Biochemist: How does a binder cover exposed leucine, isoleucine and tyrosine side chains while satisfying the glutamates and lysines among them? That is the problem at this largely helical site on bacterial N-(5'-phosphoribosyl)anthranilate isomerase.

The target is: MAKVKICGITNLEDALLSQELGADFLGFILYPKSQRYINLEEAIKIKKHLKIPTVGVIVNEPLNTVKELLNYFDFIQLHGDEDCTYSISNRIIKVFRVKDKLPDIEKCWDENLILFDTLSDKYGGTGKSFNWNILKTLKRNFFVSGGLNEENVQHLKDIKPYAVDVASGVEEKPGKKNPDKLEKFIKRAKAL

The starting nanobody is: QVQLAESGGGLVQPGGSLRLSCSASGGTSGIAVMGWYRQAPGKQRELVASISLILTLGTNYADSVKGRFTISRDNVEKRVYLEMNNLKPEDTAVYYCNALTLDSDYWGQGTQVTVSS

In silico complex, binder last:
Amino acid sequence: MAKVKICGITNLEDALLSQELGADFLGFILYPKSQRYINLEEAIKIKKHLKIPTVGVIVNEPLNTVKELLNYFDFIQLHGDEDCTYSISNRIIKVFRVKDKLPDIEKCWDENLILFDTLSDKYGGTGKSFNWNILKTLKRNFFVSGGLNEENVQHLKDIKPYAVDVASGVEEKPGKKNPDKLEKFIKRAKAL
Amino acid sequence: QVQLAESGGGLVQPGGSLRLSCSASGGTSGIAVMGWYRQAPGKQRELVASISLILTLGTNYADSVKGRFTISRDNVEKRVYLEMNNLKPEDTAVYYCNALTLDSDYWGQGTQVTVSS
């Protein structure tokens, strides 16, 4: 049974619905170039209503900024080009962007959650999947992200991820979740 | 406890400029965001501009002030500024400084801005 992260939360209604439907993590994208960006003020206000872990998602912020953000979110997800100097807490989630082979995973991340997302020219997801079979040999906990939706998430049953991560695949438009897609995705992911 | 002190309000002609300042004192280490709200008589308090004291690119502006107002910060002094250009009569309001922590919002006493011919 996989845990579920719903990312790209931009409003309280979607946050509360995702929590009620059984999400295990909620992601807030603090990178202004994202179509699912939320400013820090709004993310903090929404978090005050939540009981499940929150994840602040950033791209290439200074190390001191990451240290400060750990006071406001349960996890900080590094979705840029951050190196081992950012391995400052076990509440860091390190993202690896993947195309067709398993990346080298530095030992500095051994005590961290890790997340695999589809490689693209831009930071953040493109809504496209990568070949998940490259993950079958990996013997540690990981999140699978990139191109997931309620129709394809069951294809991860043989991959056995620790968690699945979705943003656009459960939306009616960028930054707004679709309730029926959310419910189907969460139920199907929990059945893995 | 965070305490906020505003300055720089006043009377100005349409098209004019003002610069508001807000300083934070007391337990300031937990402030994530500072900003400005305004309230005209008979209206609800509304956001004007805010700036993250944490993120590199964390400014937010009300649509009605974009291109005319600029928020900036001094993290060493825990101070924020609002530069207001091309002021209009509809900008007339009491402007309140705000500081946001994880647990609480803190508010200043307000400074009056009046834009009148």
């Amino acid at each position: 049974m996989a845990k579920v992260k719903i990312c790209g939360i931009t409003n309280l209604e979607d946050a509360l619905l995702s929590q009620e439907l059984g999400a295990d993590f909620l992601g807030f994208i603090l990178y202004p170039k994202s179509q699912r960006y939320i400013n820090l003020e709004e993310a903090i206000k929404i978090k005050k209503h939540l009981k499940i872990p929150t994840v602040g998602v950033i791209v290439n912020e200074p190390l001191n900024t990451v240290k400060e953000l750990l006071n406001y979110f349960d996890f900080i997800q590094l979705h840029g080009d951050e190196d081992c100097t950012y391995s400052i807490s076990n509440r860091i989630i390190k993202v690896f962007r993947v195309k067709d082979k398993l990346p080298d995973i530095e030992k500095c991340w051994d005590e961290n959650l890790i997340l695999f997302d589809t490689l693209s020219d831009k930071y953040g997801g493109t809504g496209k999947s990568f070949n998940w079979n490259i993950l079958k040999t990996l013997k540690r906990n990981f999140f699978v992200s990139g191109g997931l939706n309620e129709e394809n998430v069951q294809h991860l049953k043989d991959i056995k991820p620790y968690a699945v991560d979705v943003a656009s695949g459960v939306e009616e438009k960028p930054g707004k979740k679709n309730p029926d897609k959310l419910e189907k995705f969460i139920k199907r992911a929990k059945a893995l | 406890q965070v305490q906020l002190a505003e300055s720089g309000g006043g009377l100005v002609q349409p098209g004019g400029s003002l610069r508001l300042s807000c300083s934070a004192s007391g337990g300031t280490s937990g402030i994530a965001v500072m900003g400005w709200y305004r309230q005209a008589p008979g209206k609800q308090r509304e956001l004007v501009a805010s700036i993250s004291l944490i993120l590199t690119l964390g400014t937010n502006y009300a649509d009605s002030v974009k291109g005319r107002f600029t928020i900036s910060r001094d993290n060493v002094e825990k101070r924020v500024y609002l530069e207001m250009n091309n002021l209009k009569p509809e900008d007339t309001a009491v402007y309140y400084c705000n500081a946001l922590t994880l647990d609480s919002d803190y508010w200043g006493q307000g400074t009056q801005v009046t834009v009148s011919s």

Structural biologist: Every structure and shift in binding here is a prediction, not a measurement. Numbering is sequential along each chain, without an antibody scheme. Each step changes the best nanobody so far, the reference, and is judged against it.

Biochemist: What does Ile54Asn in CDR2 do?

Structural biologist: It is predicted to destabilize the complex greatly. Ile54 lies against the target's Leu40, Thr65, Glu68, Leu69 and Tyr72, with a backbone hydrogen bond to Thr65. The variant cannot be placed reliably, but a polar amide probably sheds water here without adequate compensation.

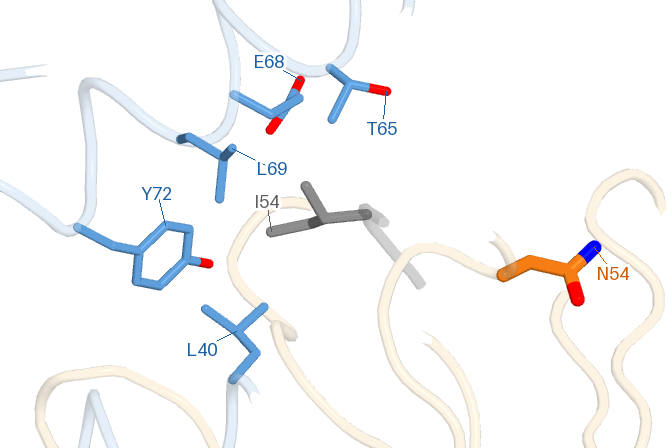
Ile54Asn overlaid on the reference pose, with the old side chain gray, the new one orange, and target Leu40, Thr65, Glu68, Leu69 and Tyr72 blue. Throughout, dashed lines are the polar contacts of just the one model drawn; the text goes by what most predictions agree on, which may be fewer bonds.

Biochemist: And Ser50Thr, also in CDR2?

Structural biologist: Predicted binding is essentially unchanged, so the reference keeps serine. Threonine preserves the hydrogen bond to target Glu41 and adds packing against it, to no evident benefit.

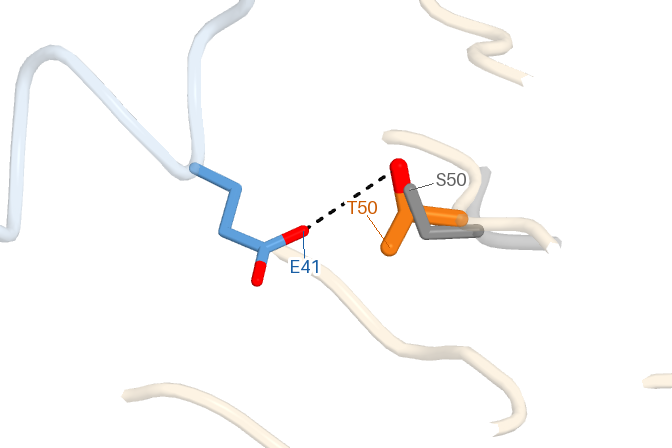
Ser50Thr beside target Glu41.

Biochemist: What about Ile54Leu together with Leu102Pro in CDR3?

Structural biologist: This variant is predicted to bind more tightly and becomes the reference. Leu54 retains target Leu40, Glu68, Tyr72 and the backbone bond to Thr65, though it and binder Leu55 lose target Leu69. Proline keeps position 102 against target Tyr72 while trading Lys47 for Asn71. This step cannot separate the two changes' contributions.

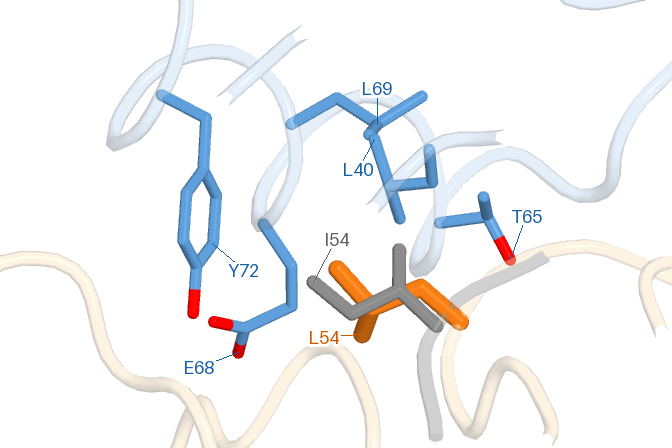
Ile54Leu among target Leu40, Thr65, Glu68, Leu69 and Tyr72.

Biochemist: How does Ala32Val in CDR1 fare?

Structural biologist: It is predicted to bind far more weakly. Ala32 rests on target Tyr72 and hydrogen-bonds to it through the backbone. No trustworthy arrangement emerges with valine, whose extra methyl groups may prevent that close approach.

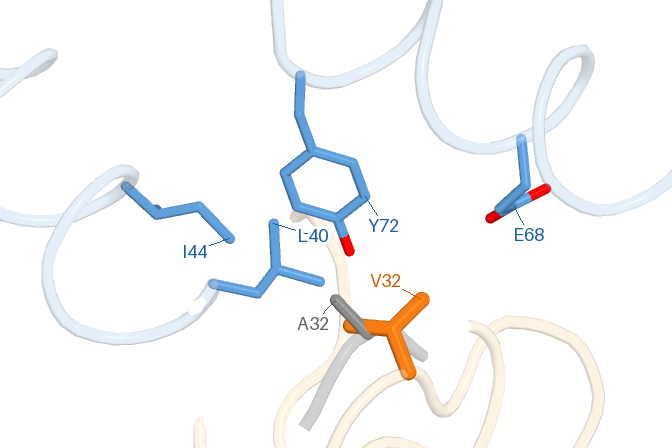
Ala32Val with target Leu40, Ile44, Glu68 and Tyr72.

Biochemist: Suppose Ser50Tyr is paired with Leu100Pro in CDR3?

Structural biologist: Together they are predicted to destabilize the complex. Tyr50 touches target Glu41 without serine's hydrogen bond, and proline only grazes target Glu41 and Ile44, where leucine packs. Binder Tyr37 also loses its bond to Glu41, and binder Asp105 its salt bridge to target Lys48. Binder Thr101 gains a backbone bond to that lysine, and Leu54 trades target Tyr72 for Leu69. Either change could be responsible.

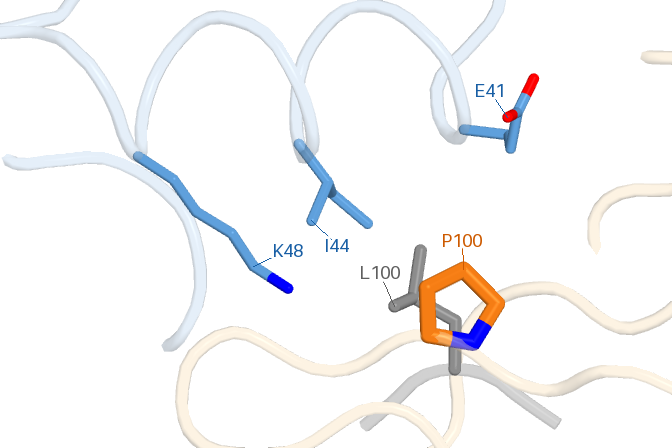
Leu100Pro near target Glu41, Ile44 and Lys48.

Biochemist: What happens with Leu100Trp?

Structural biologist: The nanobody is predicted to bind more weakly. Tryptophan keeps leucine's contacts with target Glu41 and Ile44 and reaches Lys45, but the salt bridge from binder Asp105 to target Lys48 disappears. Accommodating the ring may cost more than the added contact returns.

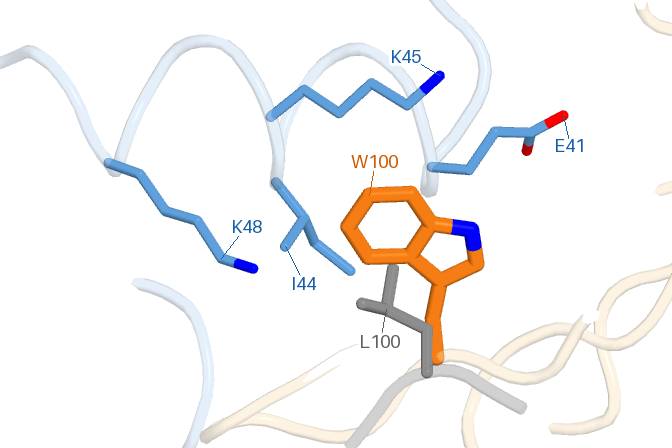
Leu100Trp with target Glu41, Ile44, Lys45 and Lys48.

Biochemist: And Ala32Phe?

Structural biologist: That is predicted to destabilize the complex severely. Alanine's packing and backbone bond with target Tyr72 give way to an uncertain placement. Taken with valine, this suggests room for little more than a methyl group.

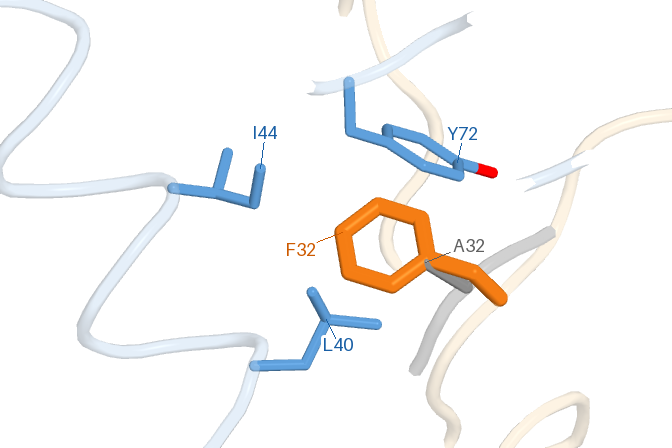
Ala32Phe beside target Leu40, Ile44 and Tyr72.

Biochemist: What does Ser50Ile do?

Structural biologist: The variant is predicted to bind more weakly. Isoleucine contacts target Glu41 but cannot donate serine's hydrogen bond to the carboxylate. Since threonine is also branched and is tolerated, the missing hydroxyl is the likely cause.

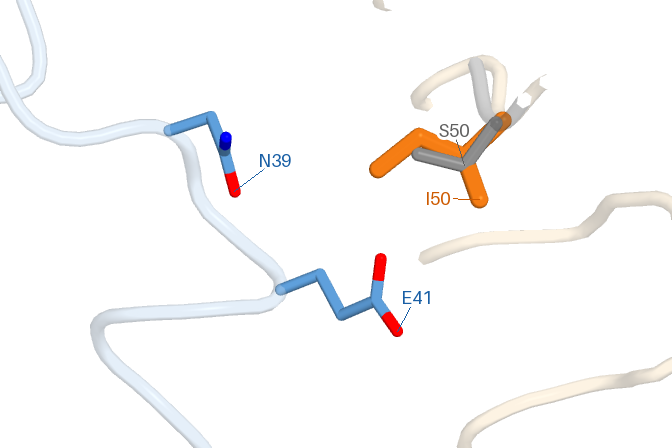
Ser50Ile near target Asn39 and Glu41.

Biochemist: How about Leu100Phe?

Structural biologist: Phenylalanine is predicted to destabilize the complex greatly. Leucine's fit against target Glu41 and Ile44 is replaced by no dependable binding mode. A flat ring may suit this spot poorly, though size alone cannot explain it, because the larger tryptophan does less harm.

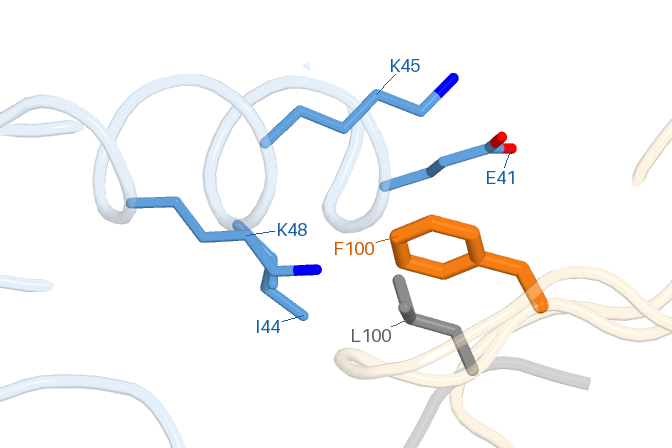
Leu100Phe with target Glu41, Ile44, Lys45 and Lys48.

Biochemist: And Leu100Phe combined with Ser52Ala in CDR2?

Structural biologist: Again the nanobody is predicted to bind far more weakly. In the reference, Ser52 just brushes target Leu40 while Leu100 meets Glu41 and Ile44; the variant's contacts are unresolved. Phenylalanine alone suffices for such a loss, and alanine does not rescue it.

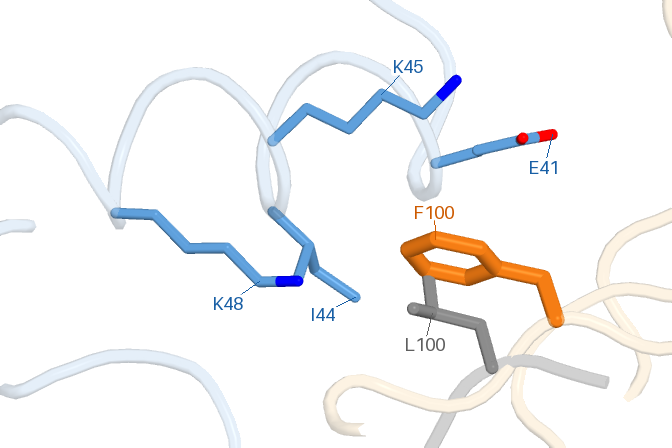
Leu100Phe in the double variant, with target Glu41, Ile44, Lys45 and Lys48.

Biochemist: What comes of Leu55Trp in CDR2?

Structural biologist: It is predicted to destabilize the complex sharply. Leu55 sits against target Leu40 and Glu61. The indole may be too bulky there, but without a credible structure for the variant, that remains an inference.

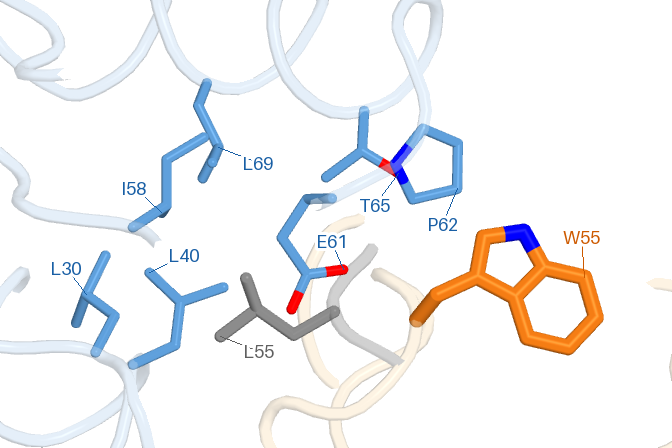
Leu55Trp overlaid on the reference pose, with target residues including Leu30, Leu40, Glu61 and Leu69.

Biochemist: What about Leu100Ile?

Structural biologist: This change is predicted to stabilize the complex and joins Leu54 and Pro102 in the reference. Isoleucine meets the same target residues, Glu41 and Ile44, while binder Leu54 gains contact with target Leu69. Branching nearer the backbone may seat the same nonpolar volume more snugly.

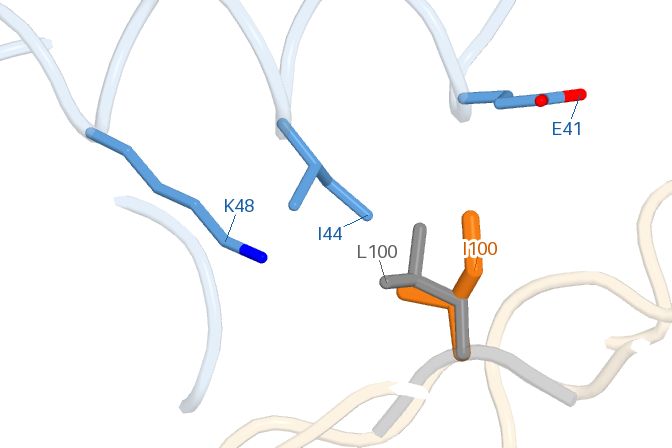
Leu100Ile beside target Glu41, Ile44 and Lys48.

Biochemist: And Thr56Ser in CDR2?

Structural biologist: The complex is predicted to be about as stable as before, so threonine stays. Both residues hydrogen-bond to target Glu61 through backbone and side chain, suggesting that the methyl matters little. Binder Leu54 loses target Leu69 without apparent cost.

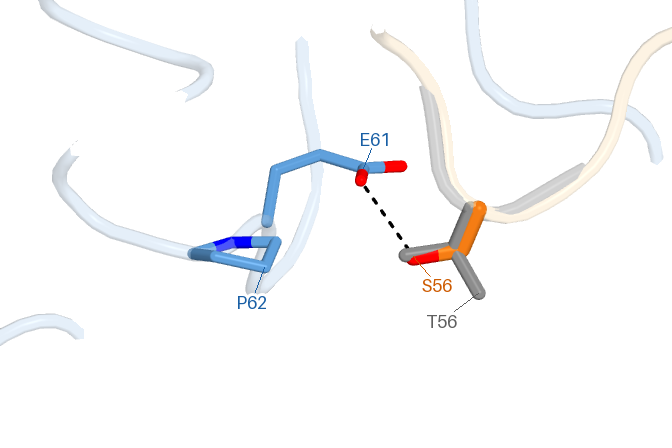
Thr56Ser near target Glu61 and Pro62.

Biochemist: How does Gly30Tyr in CDR1 turn out?

Structural biologist: It is predicted to bind much more weakly. The backbone bond to target Tyr72 survives and tyrosine adds contact with Glu68, while binder Leu54 loses target Leu69. That same loss is harmless in the previous step, so the contacts do not explain this result. Perhaps the loop needs glycine's conformational freedom.

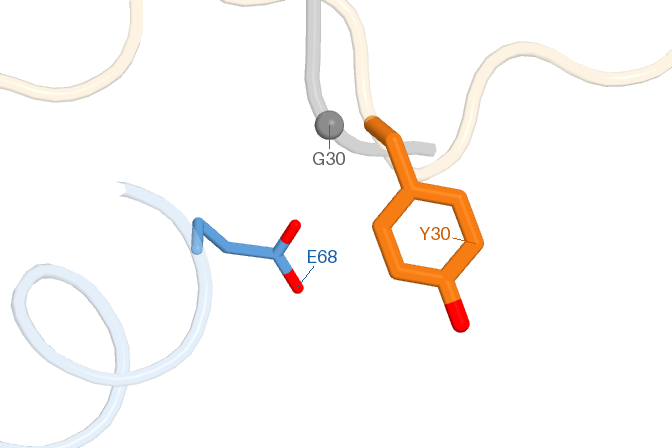
Gly30Tyr beside target Glu68.

Biochemist: What does Leu57Gly in CDR2 do?

Structural biologist: The variant is predicted to bind more tightly and becomes the reference. Leucine leans on target Pro32, whereas glycine scarcely reaches target Tyr37. Binder Leu55 gains target Leu69, but binder Val33 loses target Leu40, and Thr56 gives up its bonds to target Glu61. These contacts offer no clear explanation, though a more flexible loop might settle with less strain.

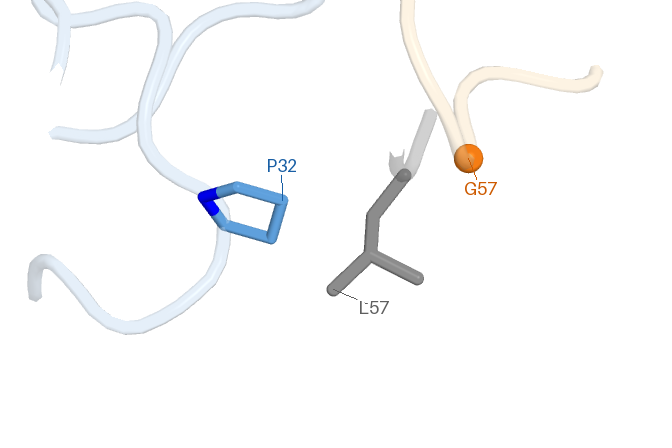
Leu57Gly beside target Pro32.

Biochemist: And Gly30Leu with Leu54Asp?

Structural biologist: The pair is predicted to destabilize the complex greatly. In the reference, Gly30 makes its backbone bond to target Tyr72, and Leu54 covers target Leu40, Glu68 and Tyr72; the variant has no convincing placement. Aspartate would bring negative charge onto a nonpolar patch beside a glutamate, but losing glycine could also account for the result.

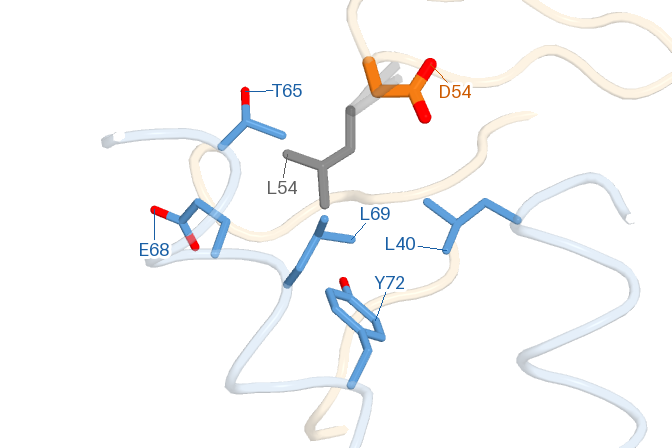
Leu54Asp overlaid on the reference pose, with target Leu40, Thr65, Glu68, Leu69 and Tyr72.

Biochemist: What about the reversion Leu54Ile?

Structural biologist: It is predicted to bind more weakly, so leucine stays. Isoleucine keeps target Leu40 and Glu68 and gains Leu69 and a backbone bond to Thr65, but loses Tyr72. Nearby, binder Val33 replaces Ala32 against target Leu40, Leu55 trades target Leu69 for Thr65, and Thr56 regains a bond to target Glu61. This isolates a preference for leucine in this background, possibly because it reaches the tyrosine ring.

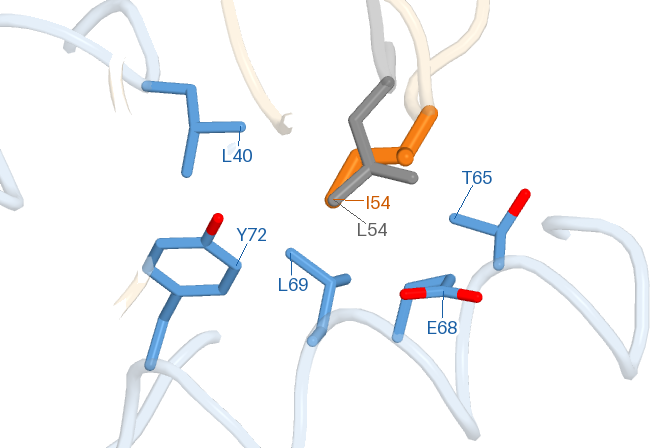
Leu54Ile among target Leu40, Thr65, Glu68, Leu69 and Tyr72.

Biochemist: Which design is best overall?

Structural biologist: The one carrying Ile54Leu, Leu57Gly, Leu100Ile and Leu102Pro. It is predicted to bind far more tightly than the start, with moderate confidence in the modelled interface.

Its sequence is: QVQLAESGGGLVQPGGSLRLSCSASGGTSGIAVMGWYRQAPGKQRELVASISLLLTGGTNYADSVKGRFTISRDNVEKRVYLEMNNLKPEDTAVYYCNAITPDSDYWGQGTQVTVSS

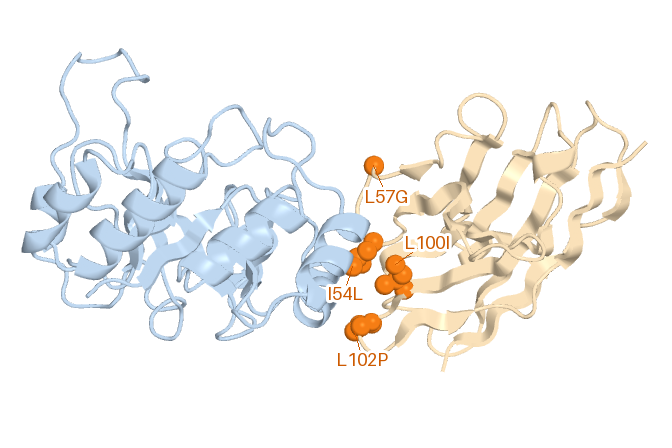
The final complex, with the target pale blue, the binder pale orange, and side chains that differ from the start as orange spheres.

Biochemist: So what does this target want from a binder?

Structural biologist: The predictions favor closely fitted aliphatic side chains: binder Leu54 and Leu55 over the patch formed by target Leu40, Leu69 and Tyr72, and binder Ile100 against target Glu41 and Ile44. They favor small residues at binder positions 30 and 32, where the backbone bonds to target Tyr72, and glycine over leucine at 57. Binder Pro102 also meets that tyrosine, though its own contribution is unknown.

For the charged groups, they favor a small hydroxyl side chain at binder position 50 facing target Glu41. The final model also has binder Asn60 hydrogen-bonding to target Asn39 and Glu41, and binder Asp105 pairing with target Lys48, although no step changes either.

In the binder, they argue against polar residues at 54, aromatic rings at 30, 55 and 100, enlarging Ala32, and removing the hydroxyl at 50. At this site, a matching shape appears to count for more than added bulk.